A stretch of helix, a short strand and the loops at either end of that strand form the main patch that this binder covers, with a second, more charged helix at the rim. The surface belongs to a short chain dehydrogenase-like proteobacteria domain-containing protein from Erythrobacteraceae, and the design is a helical minibinder of 74 residues. Every structure and every effect on binding described here comes from computation, with nothing measured in an experiment.

Target sequence: MAEVYSIDDLPAVPLDAAAAFQESHLQPIRDLLSGDAAALVVVLPPAPKDHDDWRRAIARDLGRAFAPKRVNVIARGSDRATGKLVEYLGGAPGITGQYLPTHD

Starting binder: GASKYFSPREIKRKFAISIKVDPDNFELDNKPTDEEAVEFVRASAKQMKEIFGAEIFARFSDEDKREIARAILS

In silico complex, binder last:
């Protein structure tokens, strides 16, 4: 079964957002992935494209570190679209280590 | 094959839209085995029916499914 870890807010500057993610959220994510979950979707707040590089890097690193568990990262959109993407990723074989911005 | 209905780029974009991902920011870097490719398409049957229609999708061979998976995942 897939778990979901949602982050409501991060700093606006990409360097600060990446630092805050590592400091405040990485350990809770490790804790979830150390439990019974087969997959995790990390939901990040929406952000401009200059956040894409750090977000793709953490997604890739999480997917590698916790294989064969599937770990993906998305950017939150509308509740409906975010919910559908989370549901899909929870059941999607072969998709891991990805950063996917939600779009409605 | 599947390419007679849509180009690989069109298939990828339609898939992204179906799962609510920005089609202009949807890049995967997977290299599935033939078996993984067929399983990916089978597990995504809802999306395949949305893209191709149920009648056309029902006619796809394993080779067609591998073609679709490569378009989406690569």
């Amino acid at each position: 079964m897939a778990e979901v870890y949602s982050i409501d807010d991060l700093p606006a500057v990409p360097l600060d957002a990446a630092a805050a993610f590592q400091e405040s959220h990485l350990q809770p994510i490790r804790d979830l992935l150390s439990g019974d979950a087969a997959a995790l979707v990390v939901v990040l707040p929406p952000a401009p494209k200059d956040h894409d590089d750090w977000r793709r890097a953490i997604a890739r690193d999480l997917g590698r570190a916790f294989a064969p568990k599937r770990v993906n990262v998305i950017a939150r959109g509308s509740d409906r679209a975010t919910g559908k993407l989370v549901e899909y990723l929870g059941g999607a074989p072969g998709i891991t280590g990805q950063y996917l911005p939600t779009h409605d | 094959g599947a390419s007679k209905y849509f180009s690989p780029r069109e298939i990828k974009r339609k898939f992204a839209i179906s799962i609510k991902v920005d089609p202009d920011n949807f890049e995967l870097d997977n290299k599935p085995t033939d078996e993984e490719a067929v399983e990916f398409v089978r597990a995504s049957a809802k999306q395949m029916k949305e893209i191709f229609g149920a009648e056309i999708f029902a006619r796809f061979s394993d080779e067609d499914k591998r073609e679709i998976a490569r378009a989406i995942l690569s």

In the starting model, Phe15 and Ile19 on the binder's first helix and Ser44 and Gln47 on its second gather around the target's Tyr88. The long loop between these helices follows the target's strand, making backbone hydrogen bonds to target Pro101 and His103. Binder Phe40 and Ala43 rest on Ile95 and Pro93 in a target loop. Each mutant is built on and compared with the baseline, meaning the best design so far.

The mutant I19M+E27A+L28F ranks far worse than the starting design. In the baseline, binder Ile19 lies against target Leu85 and Tyr88, while in the binder's loop Leu28 leans on target Gln98 and Glu27 only grazes it. The mutant cannot be placed reliably on the target. Two nonpolar contacts are reshaped at once, and either could be responsible, as could the lost charge.

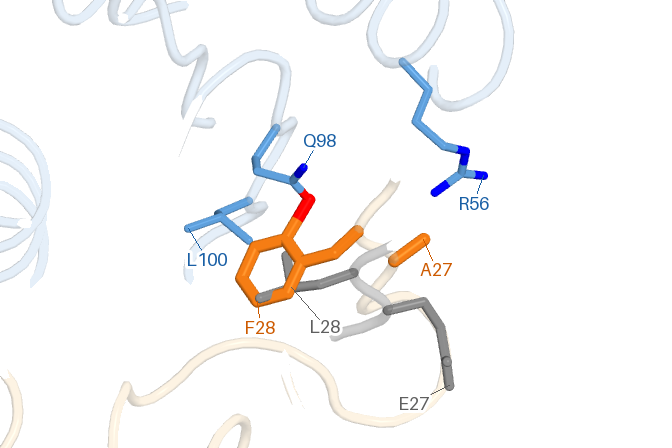
L28F and E27A near target Arg56, Gln98 and Leu100, with old side chains in gray, new ones in orange and target residues in blue. These views use one predicted model apiece and draw its polar contacts as dashes; the text follows the consensus of the predictions, so the two can differ.

On its own, I19W is computed to be unfavorable. The binder's isoleucine fits against Leu85 and Tyr88 on the target helix, whereas tryptophan leaves the binding mode uncertain. Both side chains are hydrophobic, so the likely difficulty is fitting a broad, rigid ring into a space suited to a compact branch.

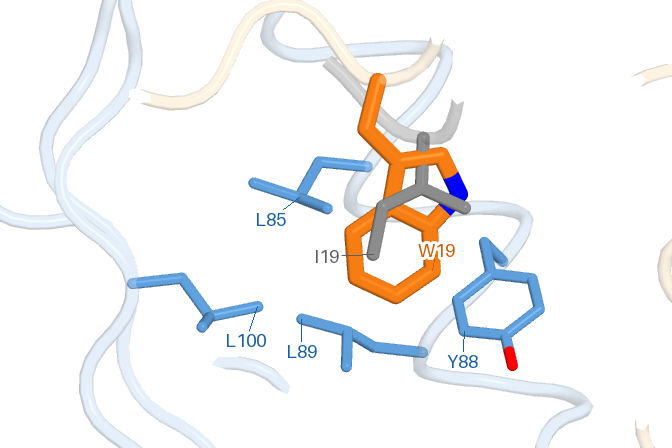
I19W beside target Leu85, Tyr88, Leu89 and Leu100.

With K20A, the design ranks far worse. Binder Lys20 begins the long loop, laying its side chain along target Ala81 and Lys84 while its backbone hydrogen bonds to target His103. Alanine could in principle keep that bond, yet no dependable complex emerges. Lost packing or altered loop geometry may contribute, but the contacts do not settle the cause.

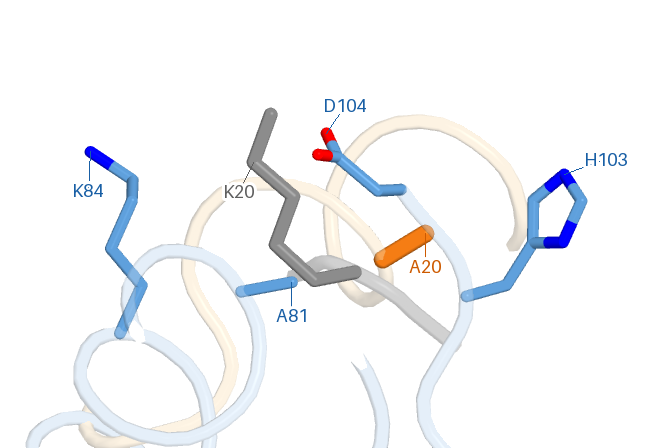
K20A laid onto the baseline pose, with target Ala81, Lys84, His103 and Asp104.

The swap S18A ranks better and joins the baseline. Position 18, in the binder's first helix, has no lasting contact with the target as either serine or alanine, so contacts do not explain the gain. Alanine favors helices more than serine does, and it may steady the turn that presents neighboring Ile19.

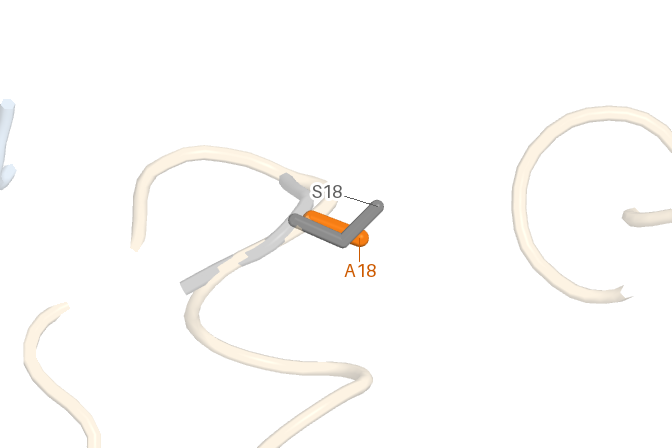
S18A on the binder, with no target residue near enough to be drawn.

Together, K20S+D22Q+D29T are computed to be strongly unfavorable. In the baseline loop, Lys20 and Asp22 make backbone hydrogen bonds to target His103 and Pro101, respectively, and Asp29 brushes target Gln98. Serine removes a positive charge that sits close to target Lys84, which might seem helpful, but the mutant finds no convincing position on the target. The three effects cannot be separated.

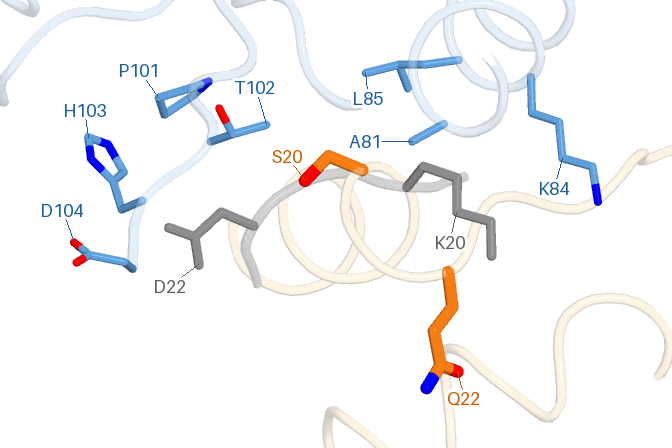
K20S and D22Q among target Ala81, Lys84, Leu85, Pro101 and His103.

V21A ranks far worse than the baseline. This valine in the binder's loop touches both Leu85 on the target's helix and Leu100 on its strand. With alanine, the model no longer gives a trustworthy complex. In this version of the loop, the shorter side chain probably fails to span the gap between the two leucines.

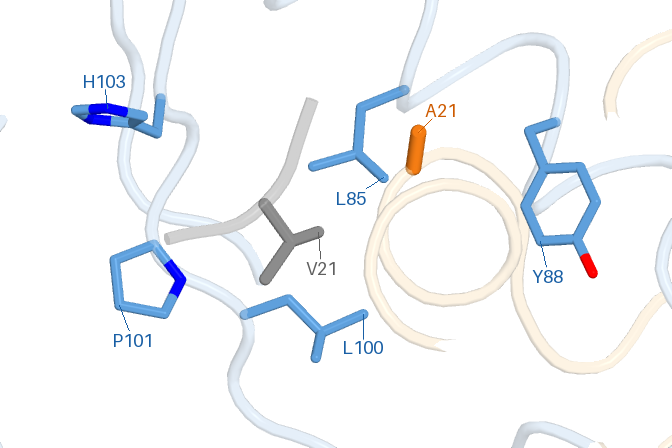
V21A superimposed on the baseline pose, near target Leu85, Tyr88, Leu100 and Pro101.

A large unfavorable effect is computed for N25F. Asn25, in the binder's loop, hydrogen bonds to target Arg56 and rests on target Pro101. Phenylalanine cannot make that bond and brings a bulky nonpolar ring to the charged rim of the site, which may be why the mutant has no well-defined bound arrangement.

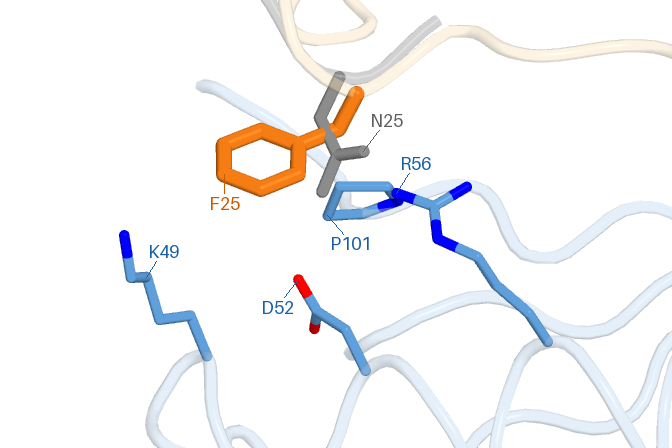
N25F with target Lys49, Asp52, Arg56 and Pro101.

The triple mutant P23A+F26L+N30L also ranks far worse. Along the baseline loop, Pro23 skims target His103, Phe26 covers target Leu100, and Asn30 hydrogen bonds to the backbone of target Gly94. The swaps remove a backbone restraint, an aromatic ring and a polar group together. The resulting pose is uncertain, and no single swap can take the blame.

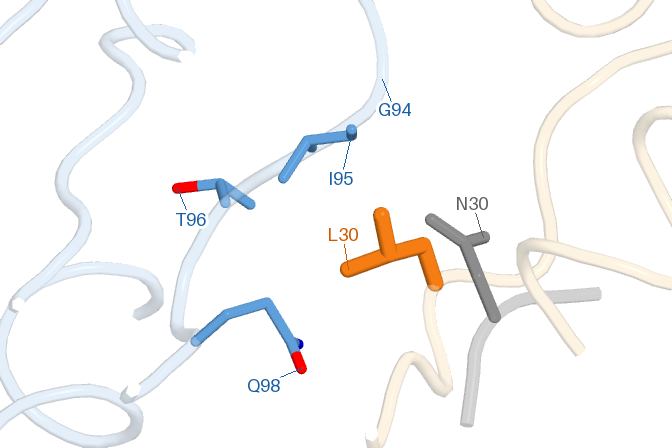
N30L next to target Gly94, Ile95, Thr96 and Gln98.

I19N is computed to be highly unfavorable. Asparagine is close to isoleucine in size, but it offers a polar amide where the binder's first helix meets target Leu85 and Tyr88, and no reliable complex is predicted. Taken with the tryptophan result, this suggests that the spot needs both nonpolar character and a suitable shape.

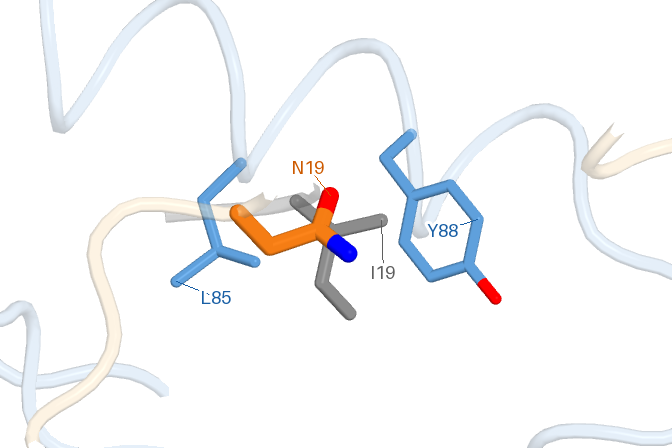
I19N facing target Leu85 and Tyr88.

Introducing L28R makes the design rank far worse. In the current baseline, the binder's loop sets Leu28 against target Ile95 and Gln98. With arginine there, the binder's placement becomes doubtful. A long, charged side chain is plausibly a poor substitute for leucine next to an isoleucine, where it would have to give up some of its surrounding water.

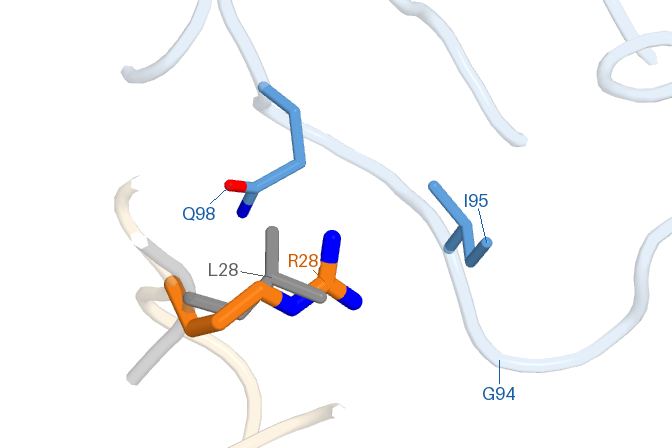
L28R alongside target Gly94, Ile95 and Gln98.

The combination F15P+N30H+F40N is computed to be very unfavorable. Beforehand, binder Phe15 touches target Tyr88, binder Phe40 touches target Ile95, and binder Asn30 bonds to the backbone of target Gly94. Afterward, the model cannot dock the binder with confidence. Losing the aromatic rings could be enough, and proline may also disrupt the first helix, though neither explanation is tested separately.

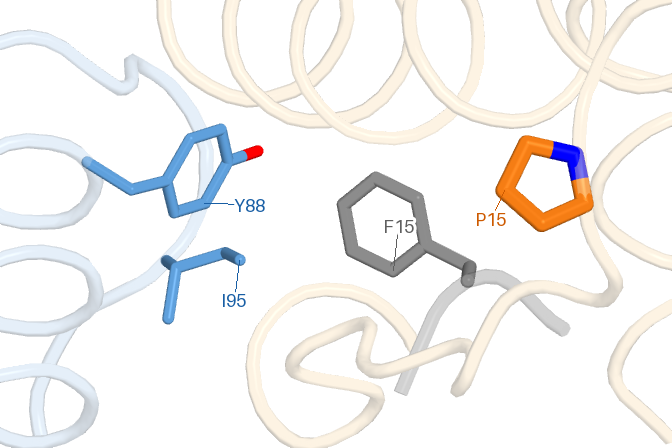
F15P placed on the baseline pose, with target Tyr88 and Ile95.

L73W ranks far better, so the baseline now carries S18A+L73W. From the binder's fourth helix, leucine only just reaches target Gly94 and Ile95, while tryptophan packs against Ile95. The larger ring probably closes a gap over this nonpolar loop. Contacts shift elsewhere too: binder Val21 gains target Pro101, binder Asp29 forms a salt bridge with target Arg60, and binder Asn30 loses its bond to target Gly94. Some of the benefit may come from that wider adjustment.

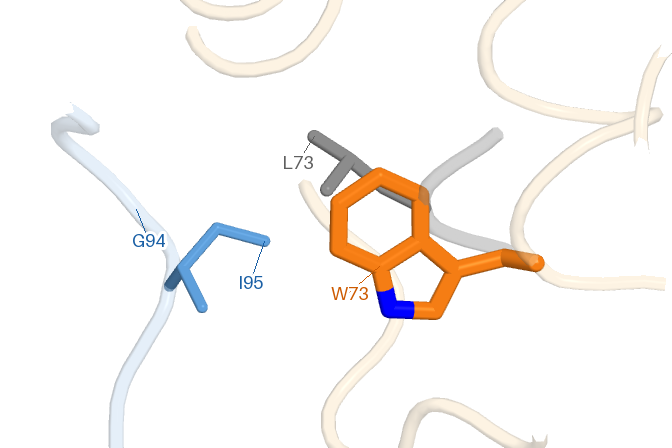
L73W by target Gly94 and Ile95.

Repeated on this new baseline, V21A again ranks far worse. The binder's valine now contacts target Leu85, Leu100 and Pro101, and trimming it once more leaves no credible pose. The added packing from binder Trp73 apparently cannot make up for this swap when the rest of the loop is unchanged.

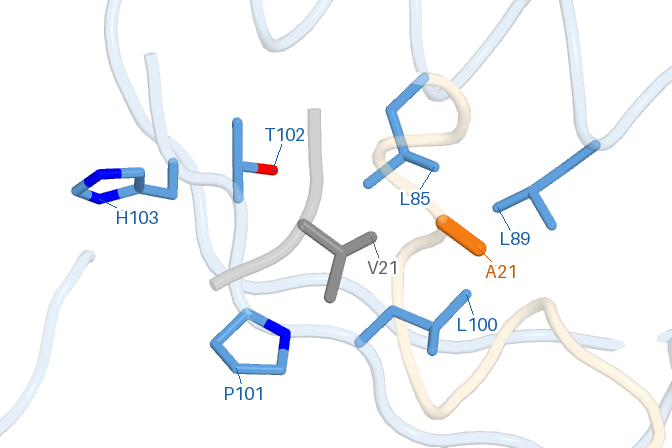
V21A overlaid on the baseline pose, amid target Leu85, Leu89, Leu100 and Pro101.

The mutant I17E ranks about level with the baseline and is not kept. Neither isoleucine nor glutamate at this position in the binder's first helix makes steady contact with the target. That probably explains why such a sharp change in chemistry matters so little, just two residues from the sensitive Ile19.

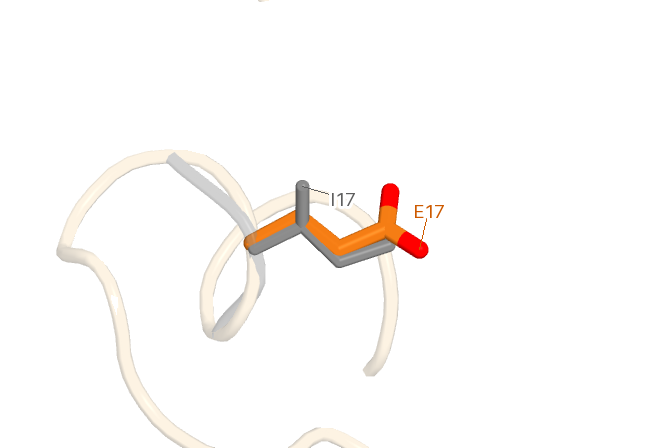
I17E on the binder, with no target residue within drawing range.

A2E+K20G+S44N is computed to be roughly neutral, and the baseline stands. Binder position 2 has no steady target contact either way. Gly20 gives up the lysine's packing on target Ala81 and Lys84 but keeps the backbone bond to His103. In the binder's second helix, Asn44 preserves the hydrogen bond to target Tyr88 and also presses against it.

Elsewhere, binder Phe15 and Ala43 lose touch with target Tyr88 and Pro93, and binder Asp22 shifts its packing from target His103 to Pro101. Gains and losses may cancel. The lysine side chain is evidently dispensable in this setting, perhaps because glycine allows a backbone shape that alanine disfavors.

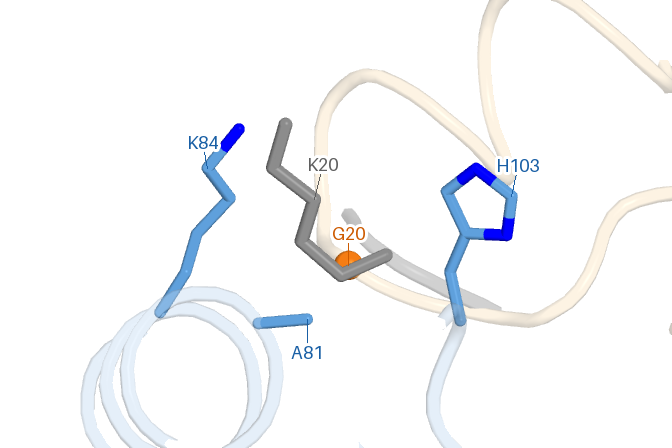
K20G near target Ala81, Lys84 and His103.

For S44T, the computed effect is strongly unfavorable. Binder Ser44 hydrogen bonds to target Tyr88, whereas threonine touches the tyrosine without making the bond. Threonine still has a hydroxyl, but its extra methyl group may turn that hydroxyl away. Since the larger asparagine keeps the bond in the preceding mutant, geometry seems to matter more here than size.

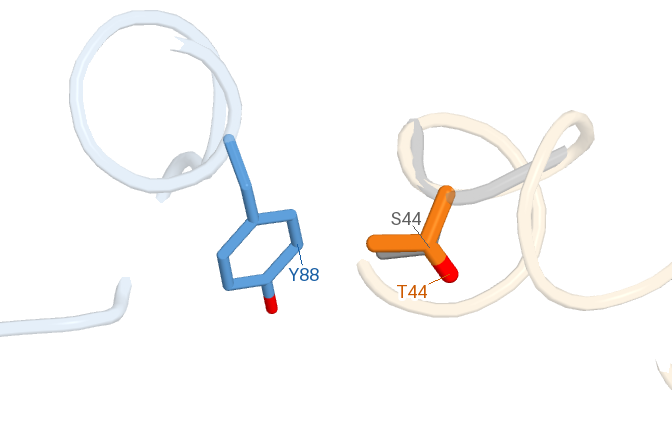
S44T and the target's Tyr88.

The mutant K20G+V21A+A54E ranks better and becomes the baseline. Binder Gly20 again sheds the lysine's packing while holding the backbone bond to target His103. Binder Ala21 retains target Leu85 but loses Leu100 and Pro101, and other binder residues take these up: Leu28 reaches Leu100, and Asp22 moves its packing from His103 to Pro101. Binder Ile19 also gains a backbone hydrogen bond with target Leu85. Position 54, in the binder's third helix, has no steady target contact before or after.

A swap that is twice very unfavorable alone is thus accepted in company. Glycine may let the loop resettle around the smaller alanine, although a contribution from A54E cannot be excluded.

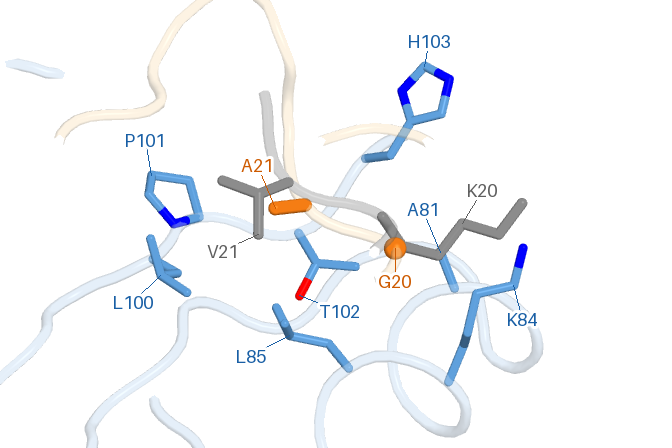
K20G and V21A with target Ala81, Lys84, Leu85, Leu100, Pro101 and His103.

The best design overall carries S18A+K20G+V21A+A54E+L73W. It ranks far better than the start, and its interface is predicted with confidence.

Final binder: GASKYFSPREIKRKFAIAIGADPDNFELDNKPTDEEAVEFVRASAKQMKEIFGEEIFARFSDEDKREIARAIWS

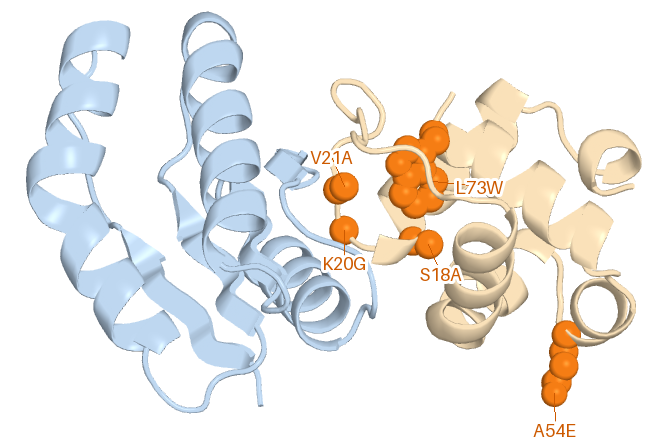
The whole final complex, with the target in pale blue, the binder in pale orange and side chains that differ from the start as orange spheres.

Against this target, the predictions favor well-fitted nonpolar side chains over the helix, strand and adjoining loop. Binder Ile19 and Phe15 cover the target's Leu85 and Tyr88 patch, binder Phe26 and Leu28 cover target Leu100, and the aromatic Phe40 and Trp73 of the binder meet target Ile95. Around these, the favored design has a well-aimed hydrogen bond from position 44 to target Tyr88, a small polar Asn25 for target Asp52 and Arg56, and an acidic Asp29 for target Arg60. Its loop also keeps backbone bonds to target Pro101 and His103.

The predictions disfavor a very bulky or polar residue at binder position 19, phenylalanine at 25, arginine at 28 and threonine at 44. They also argue against alanine alone at either 20 or 21. Those neighbors are best chosen together, since alanine at 21 is favored only in the design that also has glycine at 20 and glutamate at 54.